The target is a HEPN domain-containing protein from Bacteroidota.

Target sequence: MTILEHIHWWKEDALRSWETAVFNKDGKQYVFSLFAFHLTIEKLLKAIWIKDNNAEYPPRTHDLTILYNQTDLDLPNGWYDYLGTINEWNIEGRYPDYKLKIYKRASAEYLGEHFIKLTALKDLLISKIDS

Starting nanobody, numbered sequentially along the chain: QVQLVESGGGLVQAGGSLRLSCAASGSISRIDAMGWYRQAPGKQRELVAAITGGGTISYADSVKGRFTLSRDNAKNTVYLQMNSLKPEDTAVYYCNVFSDYEYWGQGTQVTVSS

Structure prediction before any mutation:
Amino acid sequence: MTILEHIHWWKEDALRSWETAVFNKDGKQYVFSLFAFHLTIEKLLKAIWIKDNNAEYPPRTHDLTILYNQTDLDLPNGWYDYLGTINEWNIEGRYPDYKLKIYKRASAEYLGEHFIKLTALKDLLISKIDS
Amino acid sequence: QVQLVESGGGLVQAGGSLRLSCAASGSISRIDAMGWYRQAPGKQRELVAAITGGGTISYADSVKGRFTLSRDNAKNTVYLQMNSLKPEDTAVYYCNVFSDYEYWGQGTQVTVSS
């Protein structure tokens, strides 16, 4: 695959994760919704990483701030801080006490508070991919 | 500094209407999201309605069909038209703006009597 085909693939895969996140939010599966929202932002950042570095293979990290710091993005501090918040939603490989913390936090109200910010961030990152 | 000015709250009978207004002023480079949250005593703050910079609008399920969010970009202002008000809509309504940072208004009380 070309660099452009890699960028397109990561963007499309992010959009699939977005659909999964919304499906789980609407189905009251809030922990899985948050996990899928993290995956969405991760994949969009990987698409931007490929674009900015002109390279096919982004880092294998799930840490959004590590990915961001390797891109040419210059987001306001509020968005950078928000990546740290989203990082907390990745429960892959976490011990049960951490997962329980996320289960207690994840609610309809929590998802509702974050959904508009996640939508704004997704659209912002897509606009950077497409520019 | 960004300042948020909320108005339009008050006391209304069930079935009535109110229109909330929130104007953002000060050093605003860009608004990425703007809208309304509410908090009743002893409850968590919840989304009511918000709009992204790109124009995507989200509503809480409990207000869909009754509340309408609109925005005046020239004035950095959002309006919340609240129709068919119910006692469970009673809360403090907070304006929220996400730009360079997240900003919250002081809150305006909405009370719906039966």

Every structure and every change in binding described here comes from a computer model's view of the interface, not from a measurement.

The first mutant carries G53->S, in the CDR2 loop of the nanobody. With the starting nanobody as the incumbent, G53 makes no steady contact with the target, so the edit adds a small polar side chain beside the interface rather than within it. Versus the incumbent, G53->S is predicted to bind worse, and the incumbent stays. S53 finds no steady partner on the target either. Elsewhere, the binder's R45 loses its salt bridge with the target's E113, which may contribute, but the contacts don't show how the serine would cause that.

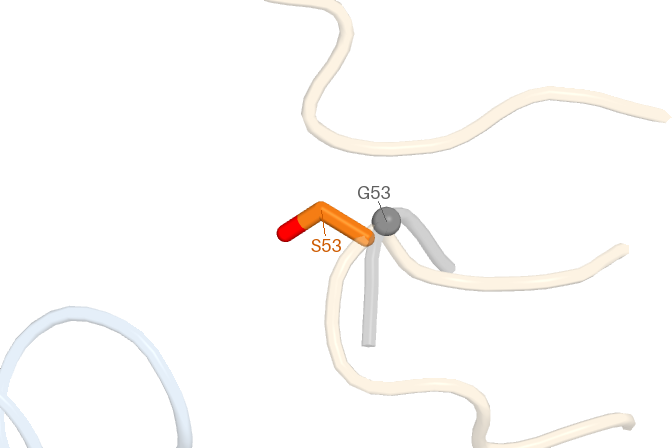
Close-up of G53->S, with the old side chain in gray, the new one in orange and the target in blue, though no target residue is close enough to be drawn. Each close-up shows one of several predicted models, with close polar atoms joined by dashes; some don't hold up in repeat predictions, and the text doesn't count them.

The next mutant makes two edits in CDR3, F98->E and D100->Q. In the incumbent, F98 lies against the target's G78, W79 and K117, while D100 pairs with the target's G78, backbone to backbone. What is modeled here is the double edit, and it appears to impair binding to the target severely, so the incumbent stays. The model can't place the mutant reliably, so there are no new contacts to read. Swapping an aromatic ring for a charged side chain beside W79 is a likely problem, but the two edits come together and can't be separated.

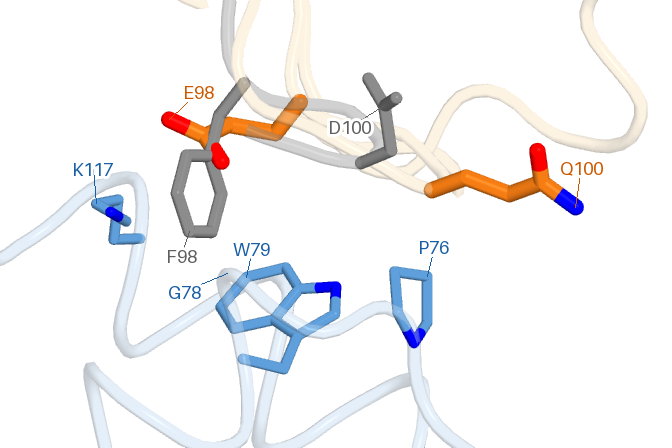
Close-up of F98->E and D100->Q, with the target's P76, G78, W79 and K117.

S58->G returns to CDR2. The incumbent's S58 only grazes the target's F115 and I116, and glycine removes the side chain altogether. The S58->G mutant has been compared with the incumbent, and its predicted binding is judged far worse. The incumbent stays. Again the model gives no trustworthy placement. Losing the side chain is the obvious suspect, yet such a light contact doesn't explain so large a drop.

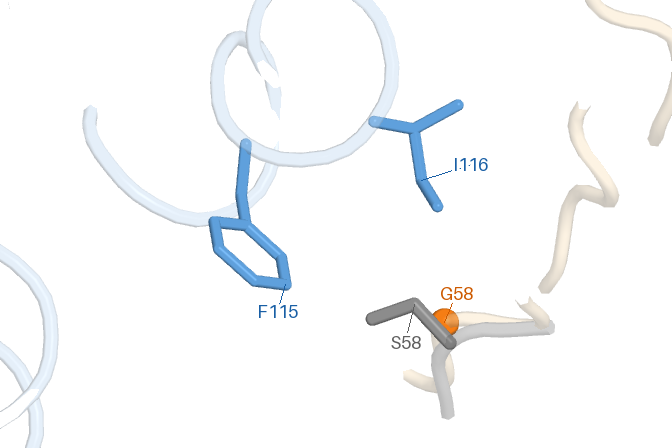
Close-up of S58->G, with the target's F115 and I116.

F98->Y changes the CDR3 aromatic by itself. F98 still rests on the target's G78, W79 and K117, and tyrosine keeps the ring while adding a hydroxyl. Think of F98->Y as a steep predicted downgrade to binding; the incumbent stays. No dependable pose comes out, so the new contacts are unknown. Since the ring is retained, the likely inference is that the added hydroxyl is poorly accommodated here.

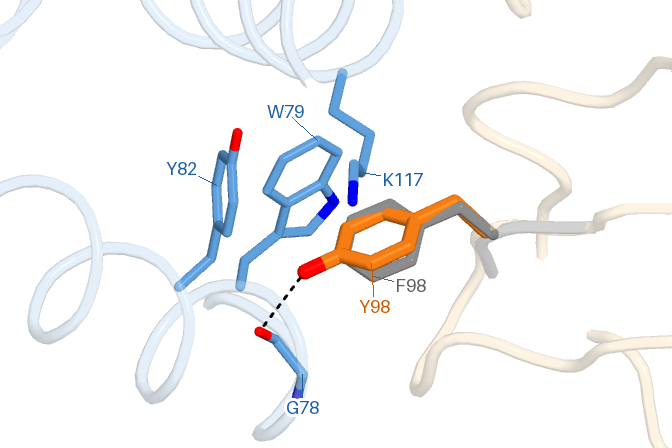
Close-up of F98->Y, with the target's G78, W79, Y82 and K117.

E102->L sits at the far end of the same loop. E102 forms a salt bridge with the target's K117, negative against positive, and leucine is similar in size but uncharged. E102->L is worth a look, because it is predicted to impair binding to the target by a wide margin. The incumbent stays. The model doesn't settle on a pose, but the likely reason is plain: leucine can't answer the lysine's charge.

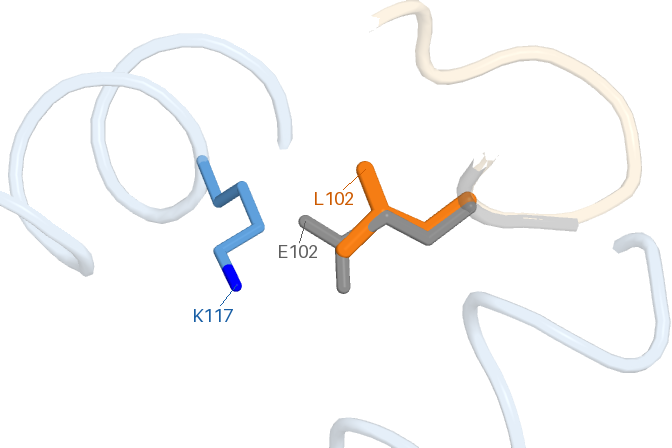
Close-up of E102->L, laid onto the earlier design's pose, with the target's K117.

The next mutant pairs two CDR2 edits, G54->L and S58->T. In the incumbent, G54 has no steady contact with the target, and S58 just brushes F115 and I116. In our computational screen, the pair is predicted to strengthen binding, and it becomes the new incumbent. L54 now lies against the target's D123, and T58 settles on F115. Nearby, the binder's T52 and T56 each gain a hydrogen bond to D123, while R45 loses its salt bridge with E113. Larger side chains probably cover more of the target, but this mutant alone can't say which edit matters.

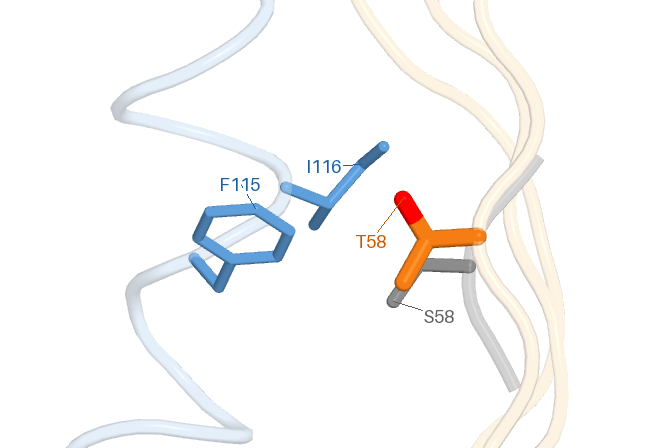
Close-up of S58->T, with the target's F115 and I116.

S99->N is a CDR3 edit between two contact residues. S99 lightly touches the target's P76, and asparagine is larger but still polar. Versus the incumbent, S99->N is predicted to bind better, so it is carried forward. N99 itself holds no steady contact with the target. Its neighbors shift instead: D100 trades its backbone pairing with G78 for a hydrogen bond from its side chain to G78's backbone, and F98 moves off G78. The gain may come through this rearrangement, but the contacts don't prove it.

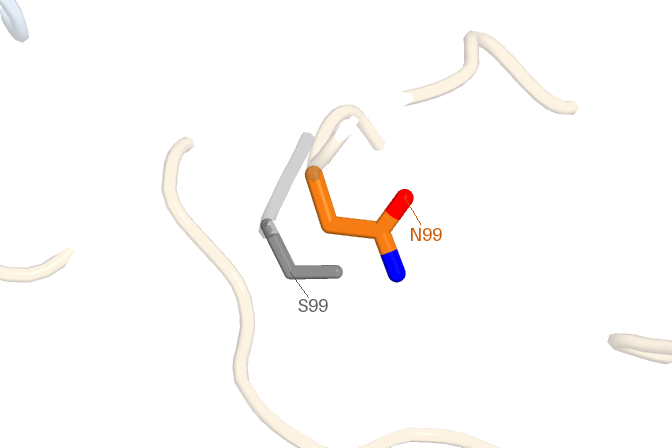
Close-up of S99->N, with no target residue close enough to be drawn.

The following mutant combines L54->Q in CDR2 with D100->T in CDR3. L54 now covers the target's D123 and L124, and D100's side chain hydrogen-bonds to the backbone of G78. What is modeled is the pair, and it appears to impair binding to the target, so the incumbent stays. Q54 keeps D123 but loses L124, while T100 still touches G78 without the hydrogen bond. Either loss could plausibly hurt, a nonpolar contact in one case and a polar one in the other, and the pair doesn't tell them apart.

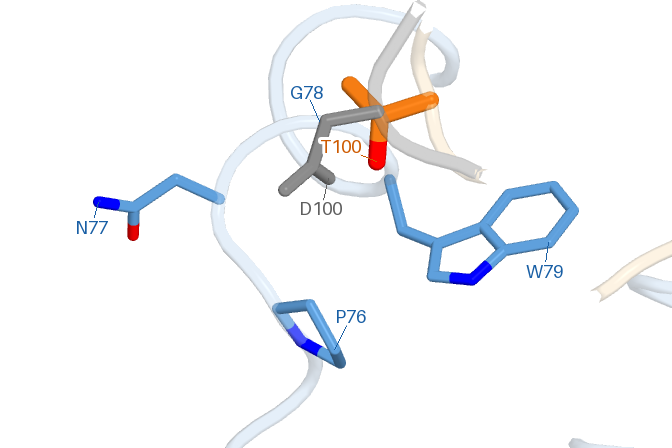
Close-up of D100->T, with the target's P76, N77, G78 and W79.

L54->P tests the CDR2 position by itself. L54 still reaches the target's D123 and L124, and proline is also nonpolar but smaller. The L54->P mutant has been compared with the incumbent, and its predicted binding is judged far worse. The incumbent stays. The model finds no reliable placement. Being nonpolar is evidently not enough in this prediction, and the smaller side chain probably covers less of the target.

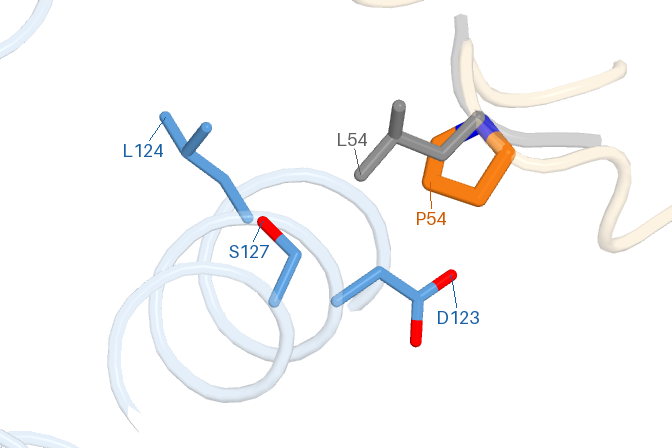
Close-up of L54->P, with the target's D123, L124 and S127.

T58->S reverses one of the two earlier CDR2 edits while keeping L54. T58 rests on the target's F115, and serine is the same kind of side chain minus a methyl group. Think of T58->S as a roughly neutral edit for predicted binding; the incumbent, with T58, stays. S58 only skims F115 and I116, so the methyl's extra contact seems to count for little. That suggests L54 supplies most of the gain predicted for the earlier pair.

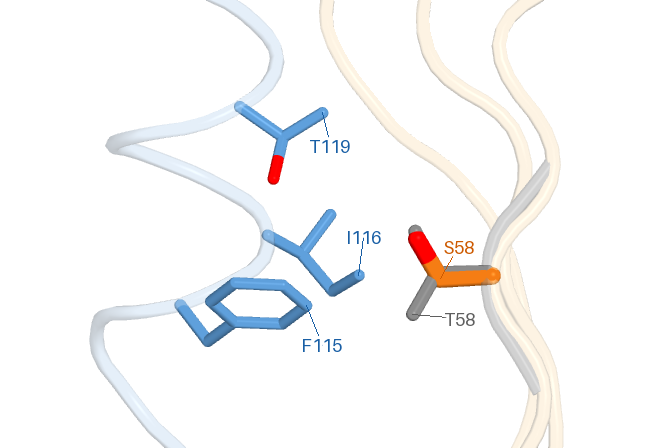
Close-up of T58->S, with the target's F115, I116 and T119.

D32->F moves to CDR1. D32 sits against the target's W79, and the edit replaces a small, charged side chain with a large aromatic one. D32->F is worth a look, because it is predicted to impair binding to the target heavily. The incumbent stays. F32 actually touches more, reaching both P76 and W79. But the binder's R30 loses P76, T52 loses I116 and D100 loses its packing against G78, so the bulkier ring probably crowds out its neighbors' contacts.

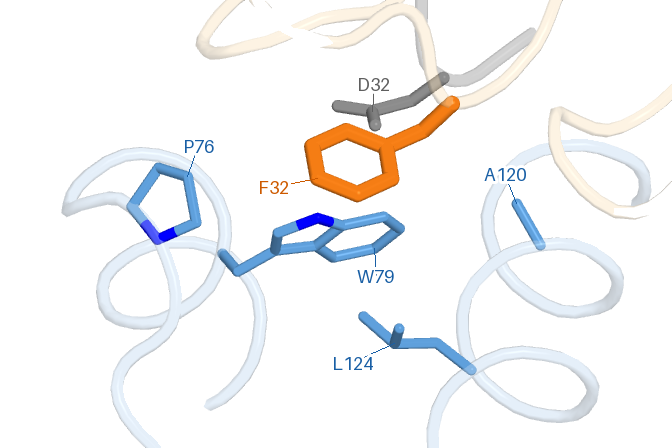
Close-up of D32->F, with the target's P76, W79, A120 and L124.

F98->W keeps an aromatic at the CDR3 position but enlarges it. In the incumbent, F98 covers the target's W79 and K117. In our computational screen, F98->W is predicted to strengthen binding, and it becomes the new incumbent. W98 spans G78, W79, Y82 and K117, while D100 gains P76 and a hydrogen bond to the backbone of N77. The likely reason is size: the broader aromatic surface covers more of the target.

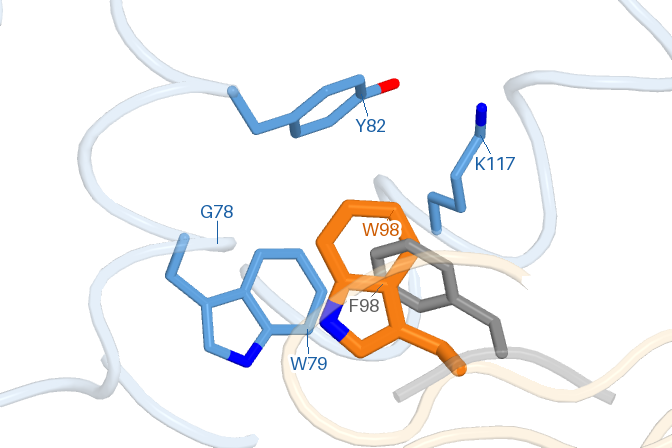
Close-up of F98->W, with the target's G78, W79, Y82 and K117.

E102->Y revisits the end of CDR3. E102 both touches the target's K117 and forms a salt bridge with it, whereas tyrosine is bulky and uncharged. Versus the incumbent, E102->Y is predicted to bind far worse, so the incumbent stays. Y102 stays on K117 and even hydrogen-bonds to it, but the salt bridge is gone, and W98 lets go of G78 and Y82. The lost negative charge is the likeliest cause, since a hydrogen bond doesn't make up for it.

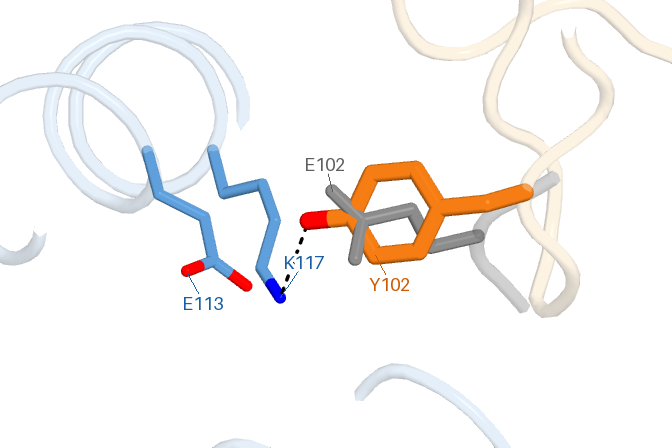
Close-up of E102->Y, with the target's E113 and K117.

T58->S comes up again, now beside W98. T58 still lies on the target's F115. What is modeled is the same loss of one methyl, and it appears to leave binding to the target about unchanged; the incumbent keeps T58. S58 makes only a glancing contact with F115 and I116. As before, the small difference in nonpolar contact probably matters little.

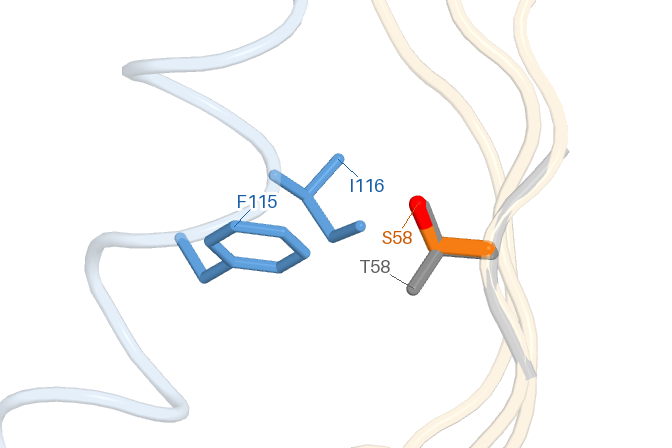
Close-up of T58->S, with the target's F115 and I116.

The next mutant joins A33->V in CDR1 with W98->F in CDR3. A33 comes only marginally close to the target's I116 and A120, while W98 covers G78, W79, Y82 and K117. The double mutant has been compared with the incumbent, and its predicted binding is judged far worse. The incumbent stays. V33 gains firmer contact with I116, but F98 gives up Y82, and the binder's Y37 and R45 lose hydrogen bonds to G112 and E109. The smaller aromatic probably hurts; whether valine adds to the damage can't be isolated.

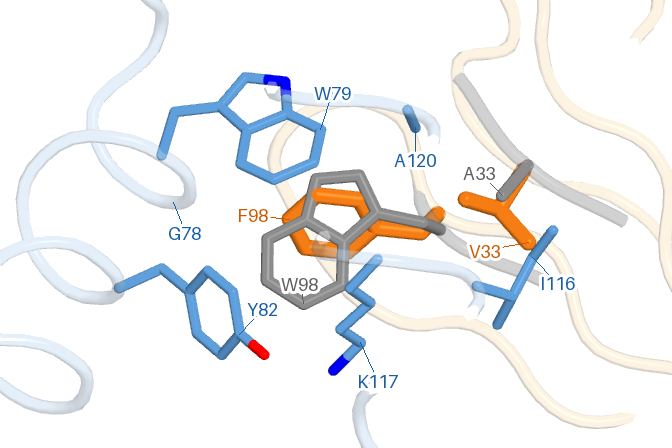
Close-up of A33->V and W98->F, with the target's G78, W79, Y82, I116, K117 and A120.

L54->P is tried again in the W98 background. L54 covers the target's D123 and L124. Think of L54->P as a large predicted downgrade to binding; the incumbent stays. This time the contacts can be read: P54 hardly meets D123 and misses L124, and W98 withdraws from G78 and Y82. The smaller side chain likely leaves part of the helix surface uncovered.

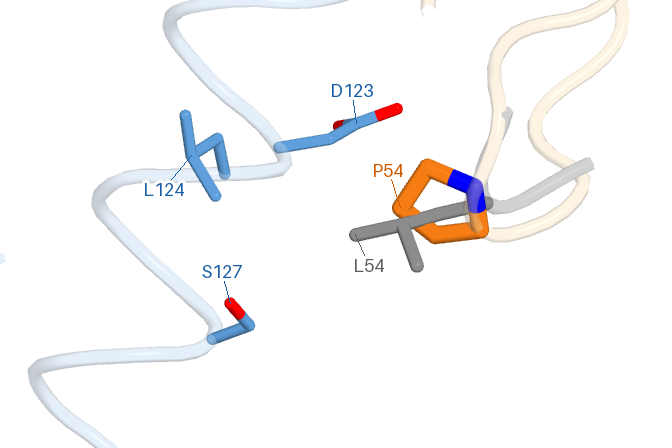
Close-up of L54->P, with the target's D123, L124 and S127.

W98->V replaces the large CDR3 aromatic with a small nonpolar side chain. W98 spans the target's G78, W79, Y82 and K117. W98->V is worth a look, because it is predicted to impair binding to the target drastically. The incumbent stays. V98 holds only W79 and K117, and although D100 picks up G78 and W79, Y37 loses its packing against G112 and E113. Valine is probably too small, and lacks the aromatic face, to replace tryptophan.

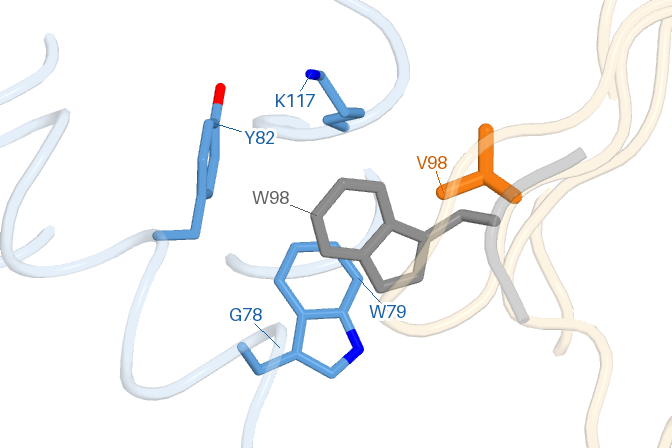
Close-up of W98->V, with the target's G78, W79, Y82 and K117.

The overall best is therefore the mutant that introduced W98, carrying G54->L, S58->T, S99->N and F98->W together. Its binding is predicted to be far better than the starting nanobody's.

Final nanobody: QVQLVESGGGLVQAGGSLRLSCAASGSISRIDAMGWYRQAPGKQRELVAAITGLGTITYADSVKGRFTLSRDNAKNTVYLQMNSLKPEDTAVYYCNVWNDYEYWGQGTQVTVSS

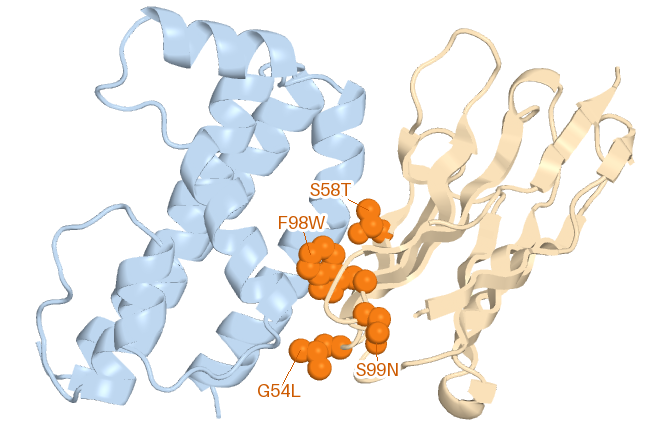
The whole final complex, with the target in pale blue, the binder in pale orange and the side chains that differ from the start as orange spheres.

What this target seems to want, as far as the predictions go, is a large aromatic at binder position 98, lying over the target's G78, W79, Y82 and K117. They favor tryptophan over phenylalanine and disfavor tyrosine and valine; glutamate also fares badly, though only alongside another edit. Position 102 calls for a negative charge facing K117, since neither leucine nor tyrosine replaces glutamate.

In CDR2, position 54 favors leucine against D123 and L124. Proline does poorly twice, and glutamine is doubtful because it was tried only in a pair. Position 58 accepts threonine or serine equally, but glycine is best avoided. Aspartate at 32 is preferred to phenylalanine, and aspartate at 100 has useful hydrogen bonds to the backbone of N77 and G78, though its replacements were never tested alone. Asparagine at 99 and glycine at 53 are favored for reasons the contacts leave open. The broad advice is to build nonpolar cover at 54 and 98, keep the charge at 102, and be wary of added bulk at 32.